Side-chain swaps in a minibinder against a bacterial putative 8-oxo-dGTP diphosphatase

The starting design was a helical minibinder of 89 residues, set against loops and helices of a putative 8-oxo-dGTP diphosphatase from bacteria. Every structure and affinity described here is a prediction, with no experimental data behind it.

Target sequence: MYTQGAFVIVLNESQQILLVKRKDVPLWDLPGGRVDPGESAEEAAVREILEETGYNAALSAKIGVYQRPKFQDEQHLFFGSITGGQAMADGTETAGLKWVSPGRLPLFMVPNRKRQINDFKNGAQDVNVTVKDSGLLAAIDLLKRRLGK

Starting binder: MDEEKFKKMLDDFKEKLRDFVKTLSKEQIKEFIDLAEEHEDDDKEKLLMEYIAKELLKEGVDPDKITKEELEYMKKEFFKELLKILKSN

Here is the predicted structure of the unmutated complex.
């Protein structure tokens, strides 16, 4: 029915944000992913960070919820920090990791993540918005699933 | 990026998209055209950015080394070609 995603803005001591580059969609993104059945969004965020980066993280705040009705999903955005673990040297689900200044986000980054990071940078808290999205990518994605891709 | 590489990426994209569009109904094609002409659409931009990044990687070009001006030019050209293909079906 309605799917949920959980994503995390992780800052280091230099105020840089941790980004992951995915293998199947070669754009920079926040760590995160789908919330599994029986899992809270907070649990999913910590799990996905560990799976994608090798780091353990602690969440300190929820920035907000971004709802996308055309995709029938909502994305929970958190703020947190690294508490342990070590970056994966070999890569796995991700093609790369990097720390970037919030003012110097990569050009090839997932656009809605840029919006979420900008909200954080501008001090947004308790965001609860419905994002207007075009149906183009959603329609293509639905057709790809119907065609077996 | 090299203009020859850019044109090659557009030609490859055009060919694949033609095959995909043949599976669409007239009503679906009209809907795609209408949505593709919308301004300020994160999903449209993500589709274009994903396509561009994949084509750059296929050509051995690091997307992180592309300038903003080059990227903006590529985005405009790719979307113009997408609309042409959708409207020509």
């Amino acid at each position: 029915m309605y799917t949920q995603g959980a994503f995390v803005i992780v800052l280091n001591e230099s105020q840089q944000i941790l980004l992951v580059k995915r293998k199947d969609v070669p754009l920079w993104d926040l760590p995160g992913g789908r919330v599994d059945p029986g899992e809270s969004a907070e649990e999913a965020a910590v799990r996905e960070i560990l799976e994608e980066t090798g780091y353990n993280a602690a969440l300190s705040a929820k920035i907000g919820v971004y709802q996308r009705p055309k995709f029938q999903d909502e994305q929970h955005l958190f703020f947190g920090s690294i508490t342990g673990g070590q970056a994966m040297a070999d890569g796995t689900e991700t093609a790369g990791l990097k720390w970037v200044s919030p003012g110097r986000l990569p050009l090839f980054m997932v656009p809605n993540r840029k919006r979420q990071i900008n909200d954080f940078k501008n001090g947004a808290q308790d965001v609860n918005v419905t994002v207007k999205d075009s149906g183009l990518l959603a329609a293509i994605d639905l057709l790809k699933r119907r065609l077996g891709k | 990026m090299d203009e020859e590489k850019f044109k090659k990426m557009l030609d490859d994209f055009k060919e694949k998209l033609r095959d995909f569009v043949k599976t669409l109904s007239k009503e679906q094609i009209k809907e795609f055209i209408d949505l593709a002409e919308e301004h300020e659409d994160d999903d449209k931009e993500k589709l274009l950015m994903e396509y561009i990044a994949k084509e750059l990687l296929k050509e051995g070009v690091d997307p992180d080394k592309i300038t903003k001006e080059e990227l903006e030019y590529m985005k405009k050209e790719f979307f113009k070609e997408l609309l042409k293909i959708l409207k020509s079906n």

The binder's third helix supplied much of the interface. Along with the following loop and fourth helix, it covered the target's loop residues Pro26, Leu27, Leu107 and Phe108. The beginning of the third helix, joined by the first two helices, lay against a largely nonpolar target helix carrying Leu136, Leu137, Ile140 and Leu143. Each mutant below was compared with its parent, the best design up to that point.

The first mutant carried D43F in the third helix, where Asp43 had touched the target's Phe71 and Leu137 and sat near the like charge of its Asp133. Predicted affinity was higher, and this mutant became the parent. The binder shifted, placing Phe43 against target Leu136, Ile140 and Leu143. Binder Phe13 reached target Leu147, and binder His39 and Asp42 met target Leu136, while some contacts around target Pro111 disappeared. Relieving charge repulsion and covering nonpolar surface probably both helped.

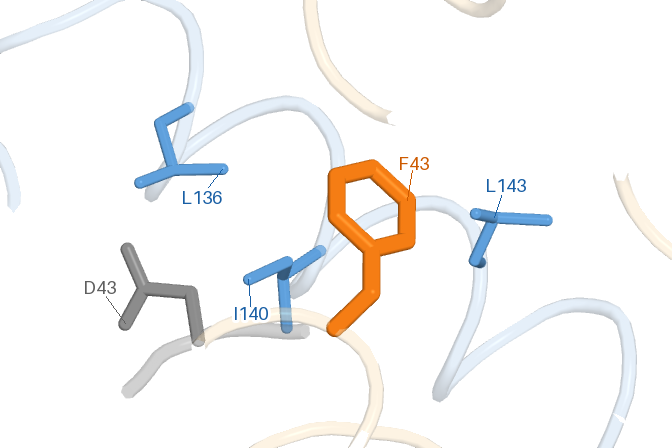
D43F with the old binder laid onto the new pose, showing the old side chain in gray, the new in orange, and target Leu136, Ile140 and Leu143 in blue. The close-ups each come from a single predicted structure, whose polar contacts are dashed; the discussion ignores those that don't recur across predictions.

One helical turn along, L47Y replaced a leucine that now rested on target Leu143 and Lys144. The mutant had lower predicted affinity. Tyrosine added target Ile140 and Leu147 to those partners, but binder Leu35 left target Leu136, and binder Lys46 lost both target Ile140 and a backbone hydrogen bond to target Lys144. Making room for the ring seems to have disturbed the surrounding fit.

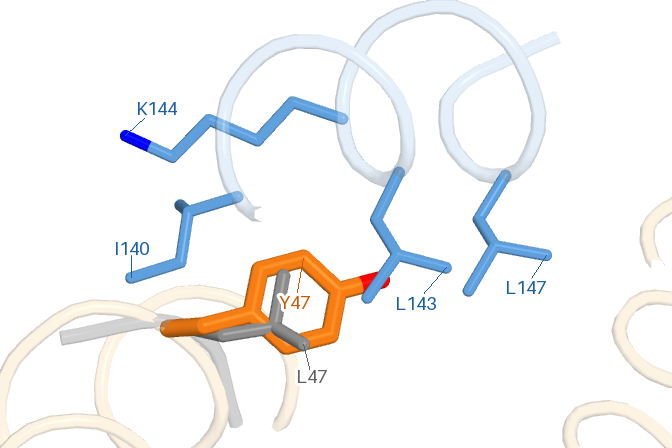
L47Y beside target Ile140, Leu143, Lys144 and Leu147.

In the first helix, L17N changed a leucine that only grazed target Leu143 and Leu147. Predicted affinity fell. Asparagine kept a marginal contact with Leu147, and binder Lys16 lost its packing on that residue. A polar amide was probably a poor substitute at this nonpolar edge.

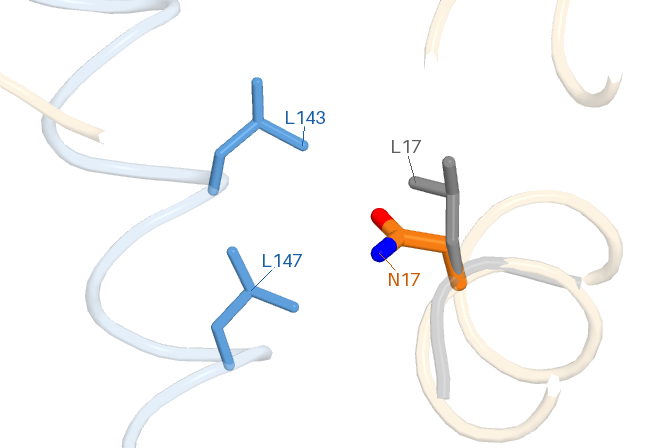
L17N near target Leu143 and Leu147.

The swap L71K altered the fourth helix, where Leu71 had nestled against target Leu107 and Phe108. Predicted affinity was far lower. The mutant could not be placed reliably on the target, leaving no new contacts to examine. A likely cause was the cost of pressing a charged group against two hydrophobic side chains.

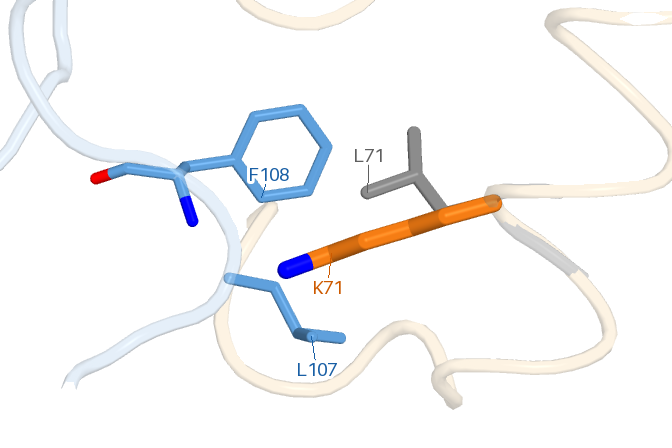
L71K laid onto the parent's pose, with target Leu107 and Phe108.

Back in the first helix, F20D removed a ring that had lain on target Leu142, Leu143 and Arg146. This lowered predicted affinity. Aspartate touched only Arg146, with which it made a backbone hydrogen bond. Binder Lys16 lost its packing and hydrogen bond with target Leu147, and binder Phe43 parted from target Leu143. The new polar interaction apparently did not repay the loss of nonpolar contact.

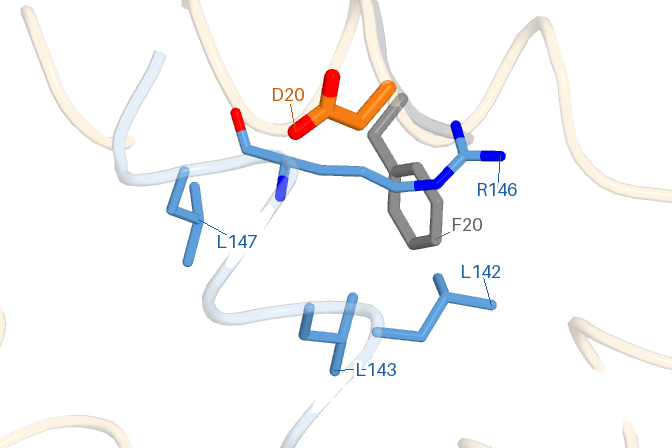
F20D among target Leu142, Leu143, Arg146 and Leu147.

F20V exchanged the same ring, with the same partners, for a small branched side chain. Predicted affinity rose, and the swap was carried forward with D43F. Valine settled against target Arg146 and Leu147, while binder Leu17 closed on target Leu147 and binder Phe32 on target Leu142. The aspartate mutant had shared the Phe32 gain and the losses at binder Lys16 and Phe43, so the difference more plausibly came from compact nonpolar packing around Leu147.

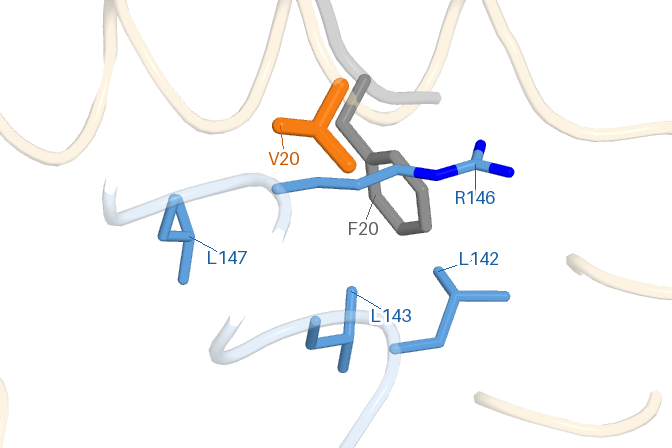
F20V among target Leu142, Leu143, Arg146 and Leu147.

F43Y added a hydroxyl to the binder ring that, in this parent, covered target Leu136 and Ile140. The result was much lower predicted affinity. Tyrosine retained only Ile140. Binder His39 lost target Leu136, binder Leu17 lost target Leu147, and the hydrogen bond from binder Thr23 to target Arg146 broke. A hydroxyl is costly to bury without a partner, and accommodating it may have unseated the binder along this target helix.

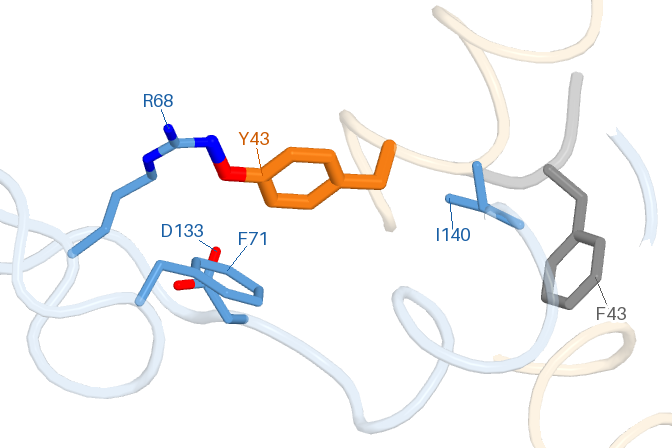
F43Y with the old binder laid onto the new pose, showing target Arg68, Phe71, Asp133 and Ile140.

Midway along the third helix, E50P replaced a glutamate that had touched target Val25 and formed a salt bridge with target Lys144. Predicted affinity was higher, so the parent now held D43F, F20V and E50P. Proline sat against target Leu27, the salt bridge was gone, and binder Lys54 no longer met target Val25. Proline usually strains a helix, but here its small nonpolar ring may have suited the target loop better than a long charged chain.

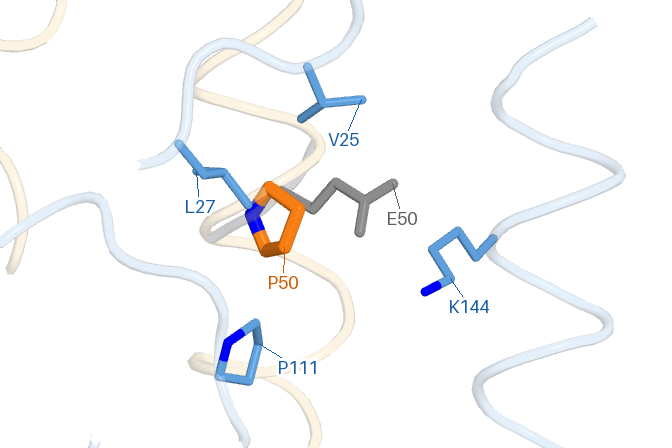
E50P with target Val25, Leu27, Pro111 and Lys144.

P63F lay in the loop after the binder's third helix, where Pro63 had leaned on target Phe108. Predicted affinity came out lower. Phenylalanine kept that contact and reached target Pro26, but binder Ile52 left Phe108, and binder Asp62 and Asp64 both lost salt bridges to target Lys21. The rigid proline may have held the loop in a shape that served its neighbours.

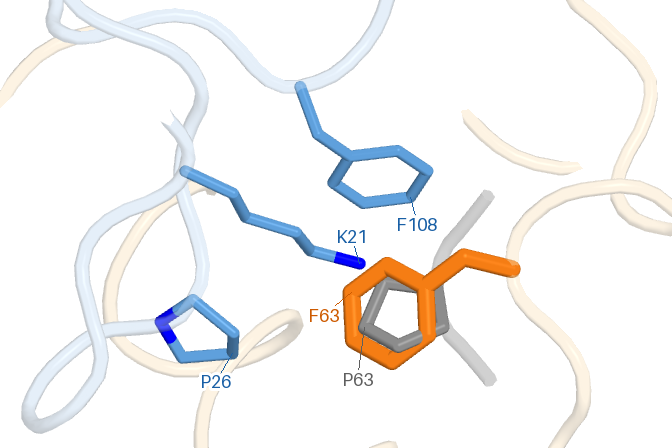
P63F beside target Lys21, Pro26 and Phe108.

P63Y put tyrosine in place of the same proline on target Phe108. It too gave lower predicted affinity. The ring spread over target Lys21, Pro26 and Phe108, while the binder's Asp62, Ala53 and Ile52 lost their respective interactions with those very residues. Both aromatic swaps thus appeared to gain contact at the expense of side chains already well placed.

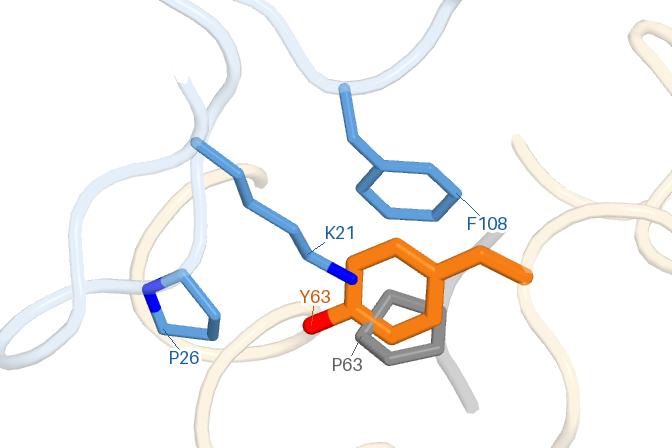
P63Y beside target Lys21, Pro26 and Phe108.

With K16H, the change fell on a first-helix lysine that by now merely brushed target Leu147. Predicted affinity was about the same, and the parent was retained. Histidine stayed equally peripheral, which may explain the indifference, although binder Ile52 lost touch with target Phe108.

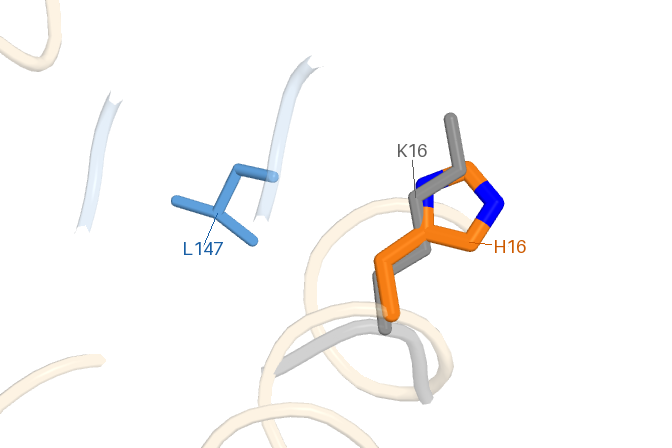
K16H near target Leu147.

L47F returned to the binder leucine lying on target Leu143 and Lys144. Predicted affinity dropped. Like tyrosine, phenylalanine also reached target Ile140 and Leu147, but binder Phe13 and Leu17 came away from Leu147, and binder Lys46 from Ile140. Since rings with and without a hydroxyl both did worse than leucine, bulk was the likelier problem.

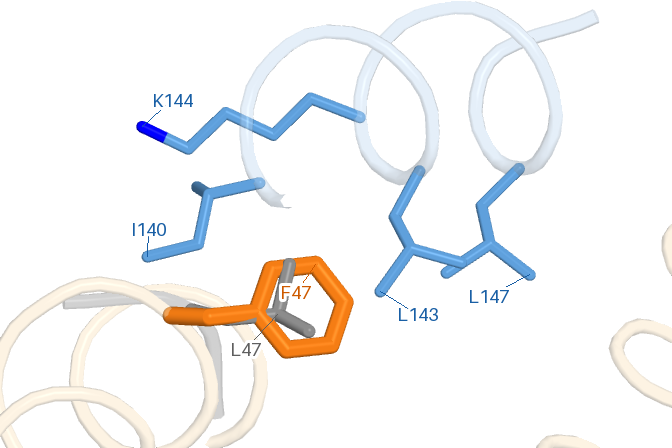
L47F beside target Ile140, Leu143, Lys144 and Leu147.

Next door in the third helix, K46N shortened a lysine that had spanned target Pro111 and Ile140. This left predicted affinity essentially unchanged, and the swap was not kept. Asparagine touched both partners, suggesting that the positive charge contributed little.

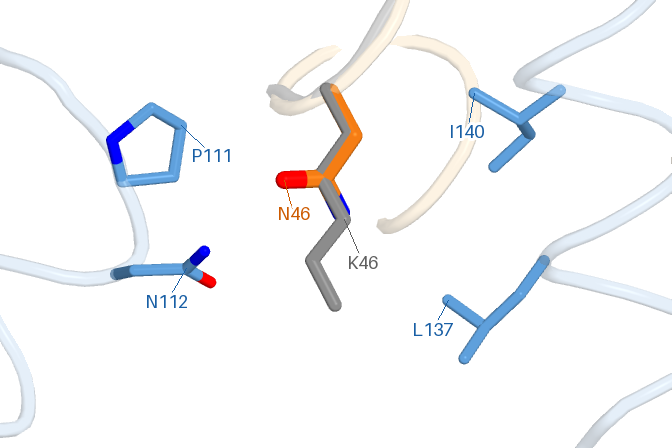
K46N with target Pro111, Asn112, Leu137 and Ile140.

K46H placed a ring where that lysine had met target Pro111 and Ile140. Again predicted affinity held level and the parent stayed. Histidine preserved both contacts, and binder Glu45 also reached Pro111. The position seemed to accept quite different shapes.

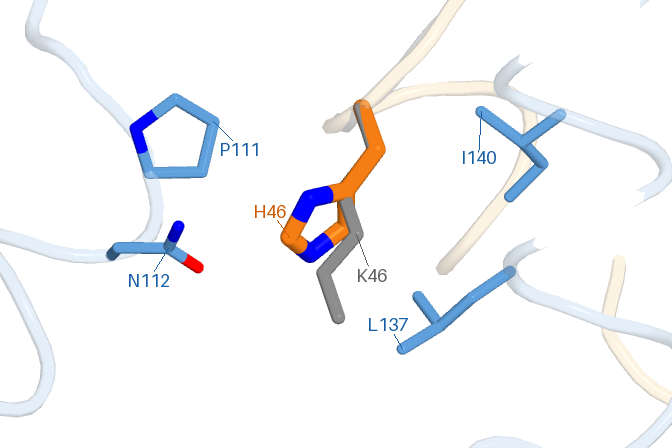
K46H with target Pro111, Asn112, Leu137 and Ile140.

The E45L mutant replaced a third-helix glutamate that had formed a salt bridge with target Lys114. Its predicted affinity was similar to the parent's, and it was not carried forward. Leucine rested on target Pro111 instead, and binder Met49 picked up target Leu27. The added nonpolar contact may have roughly balanced the missing charge pair.

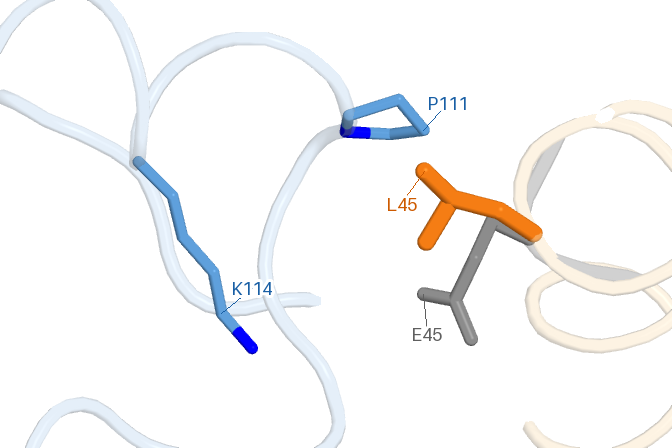
E45L near target Pro111 and Lys114.

K16Y introduced a large aromatic group where binder Lys16 had skimmed target Leu147. Predicted affinity was lower. Tyrosine made just as little contact there, and the only gain elsewhere was between binder Met49 and target Leu27. The contacts did not explain this result.

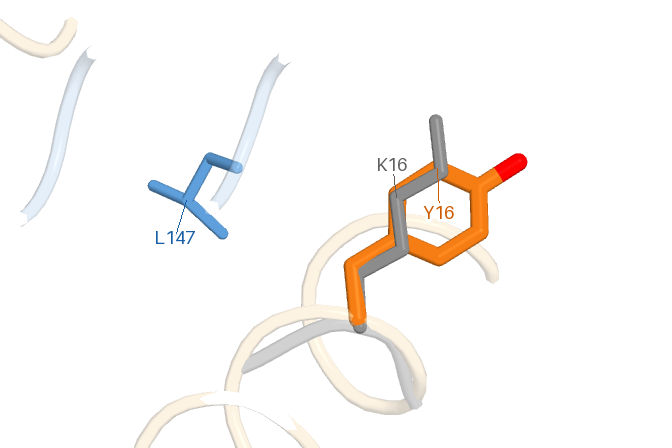
K16Y near target Leu147.

Toward the end of the third helix, K54W replaced a lysine that had paired with target Asp24 in a salt bridge. The swap lowered predicted affinity. Tryptophan lay against target Pro26, which evidently did not compensate. A positive charge was probably the better match for this acidic spot on the loop.

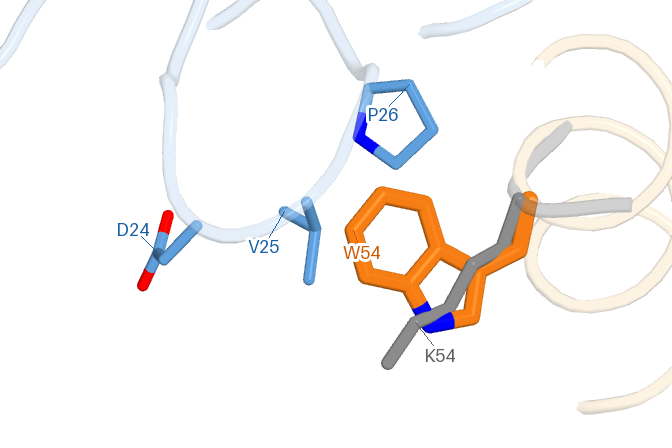
K54W beside target Asp24, Val25 and Pro26.

L17Q changed the first-helix leucine that had been seated on target Leu147 since F20V. Predicted affinity was lower than the parent's. Glutamine still reached Leu147, but binder Val20 no longer did. Taken with the asparagine mutant, this suggested that the position needed nonpolar character as well as reach.

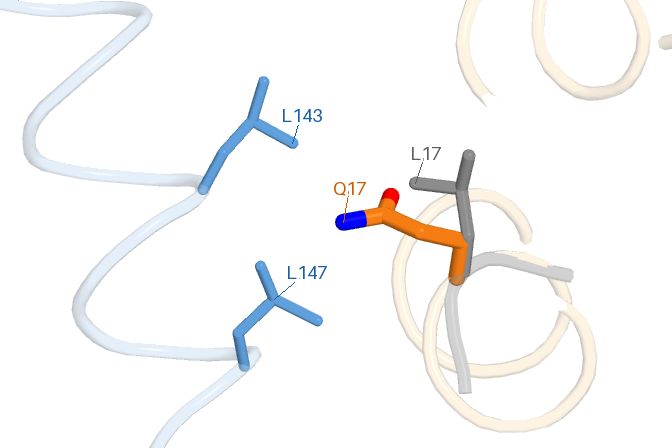
L17Q near target Leu143 and Leu147.

The best design of the series combined D43F, F20V and E50P. Its predicted affinity was far higher than that of the starting design, and its interface was modelled with confidence.

Final binder: MDEEKFKKMLDDFKEKLRDVVKTLSKEQIKEFIDLAEEHEDDFKEKLLMPYIAKELLKEGVDPDKITKEELEYMKKEFFKELLKILKSN

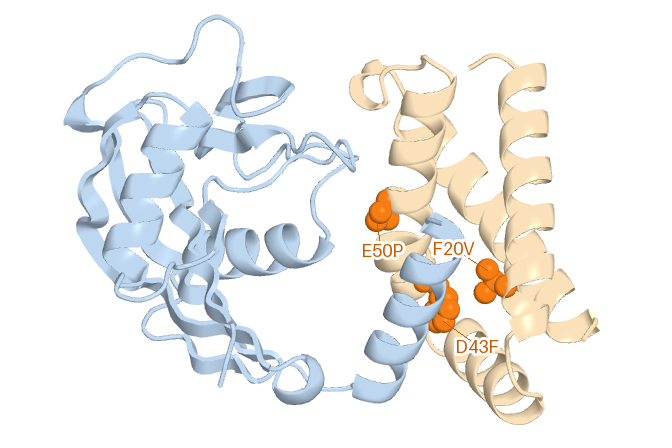
The whole final complex, with the target in pale blue, the binder in pale orange, and the side chains changed by F20V, D43F and E50P as orange spheres.

The predictions favored a binder that covered two nonpolar regions of this target with closely fitting side chains. Along the target helix from Leu136 to Leu147, they preferred phenylalanine at binder position 43, leucine at 17 and 47, and valine at 20. The choices to avoid there were aspartate or tyrosine at 43, polar amides at 17, aspartate at 20 and aromatic rings at 47.

Over the target loops bearing Pro26, Leu27, Leu107 and Phe108, the predictions favored proline at binder positions 50 and 63 and leucine at 71, where lysine was especially damaging. At the rim they favored binder Lys54 opposite target Asp24, and the best design also paired binder Asp62 and Asp64 with target Lys21. Binder positions 45 and 46 tolerated the swaps tried, while 16 accepted histidine but not tyrosine. Large rings at binder positions 47, 54 and 63 all made new contacts yet lowered predicted affinity, so added bulk was best avoided wherever it cost interactions already in place.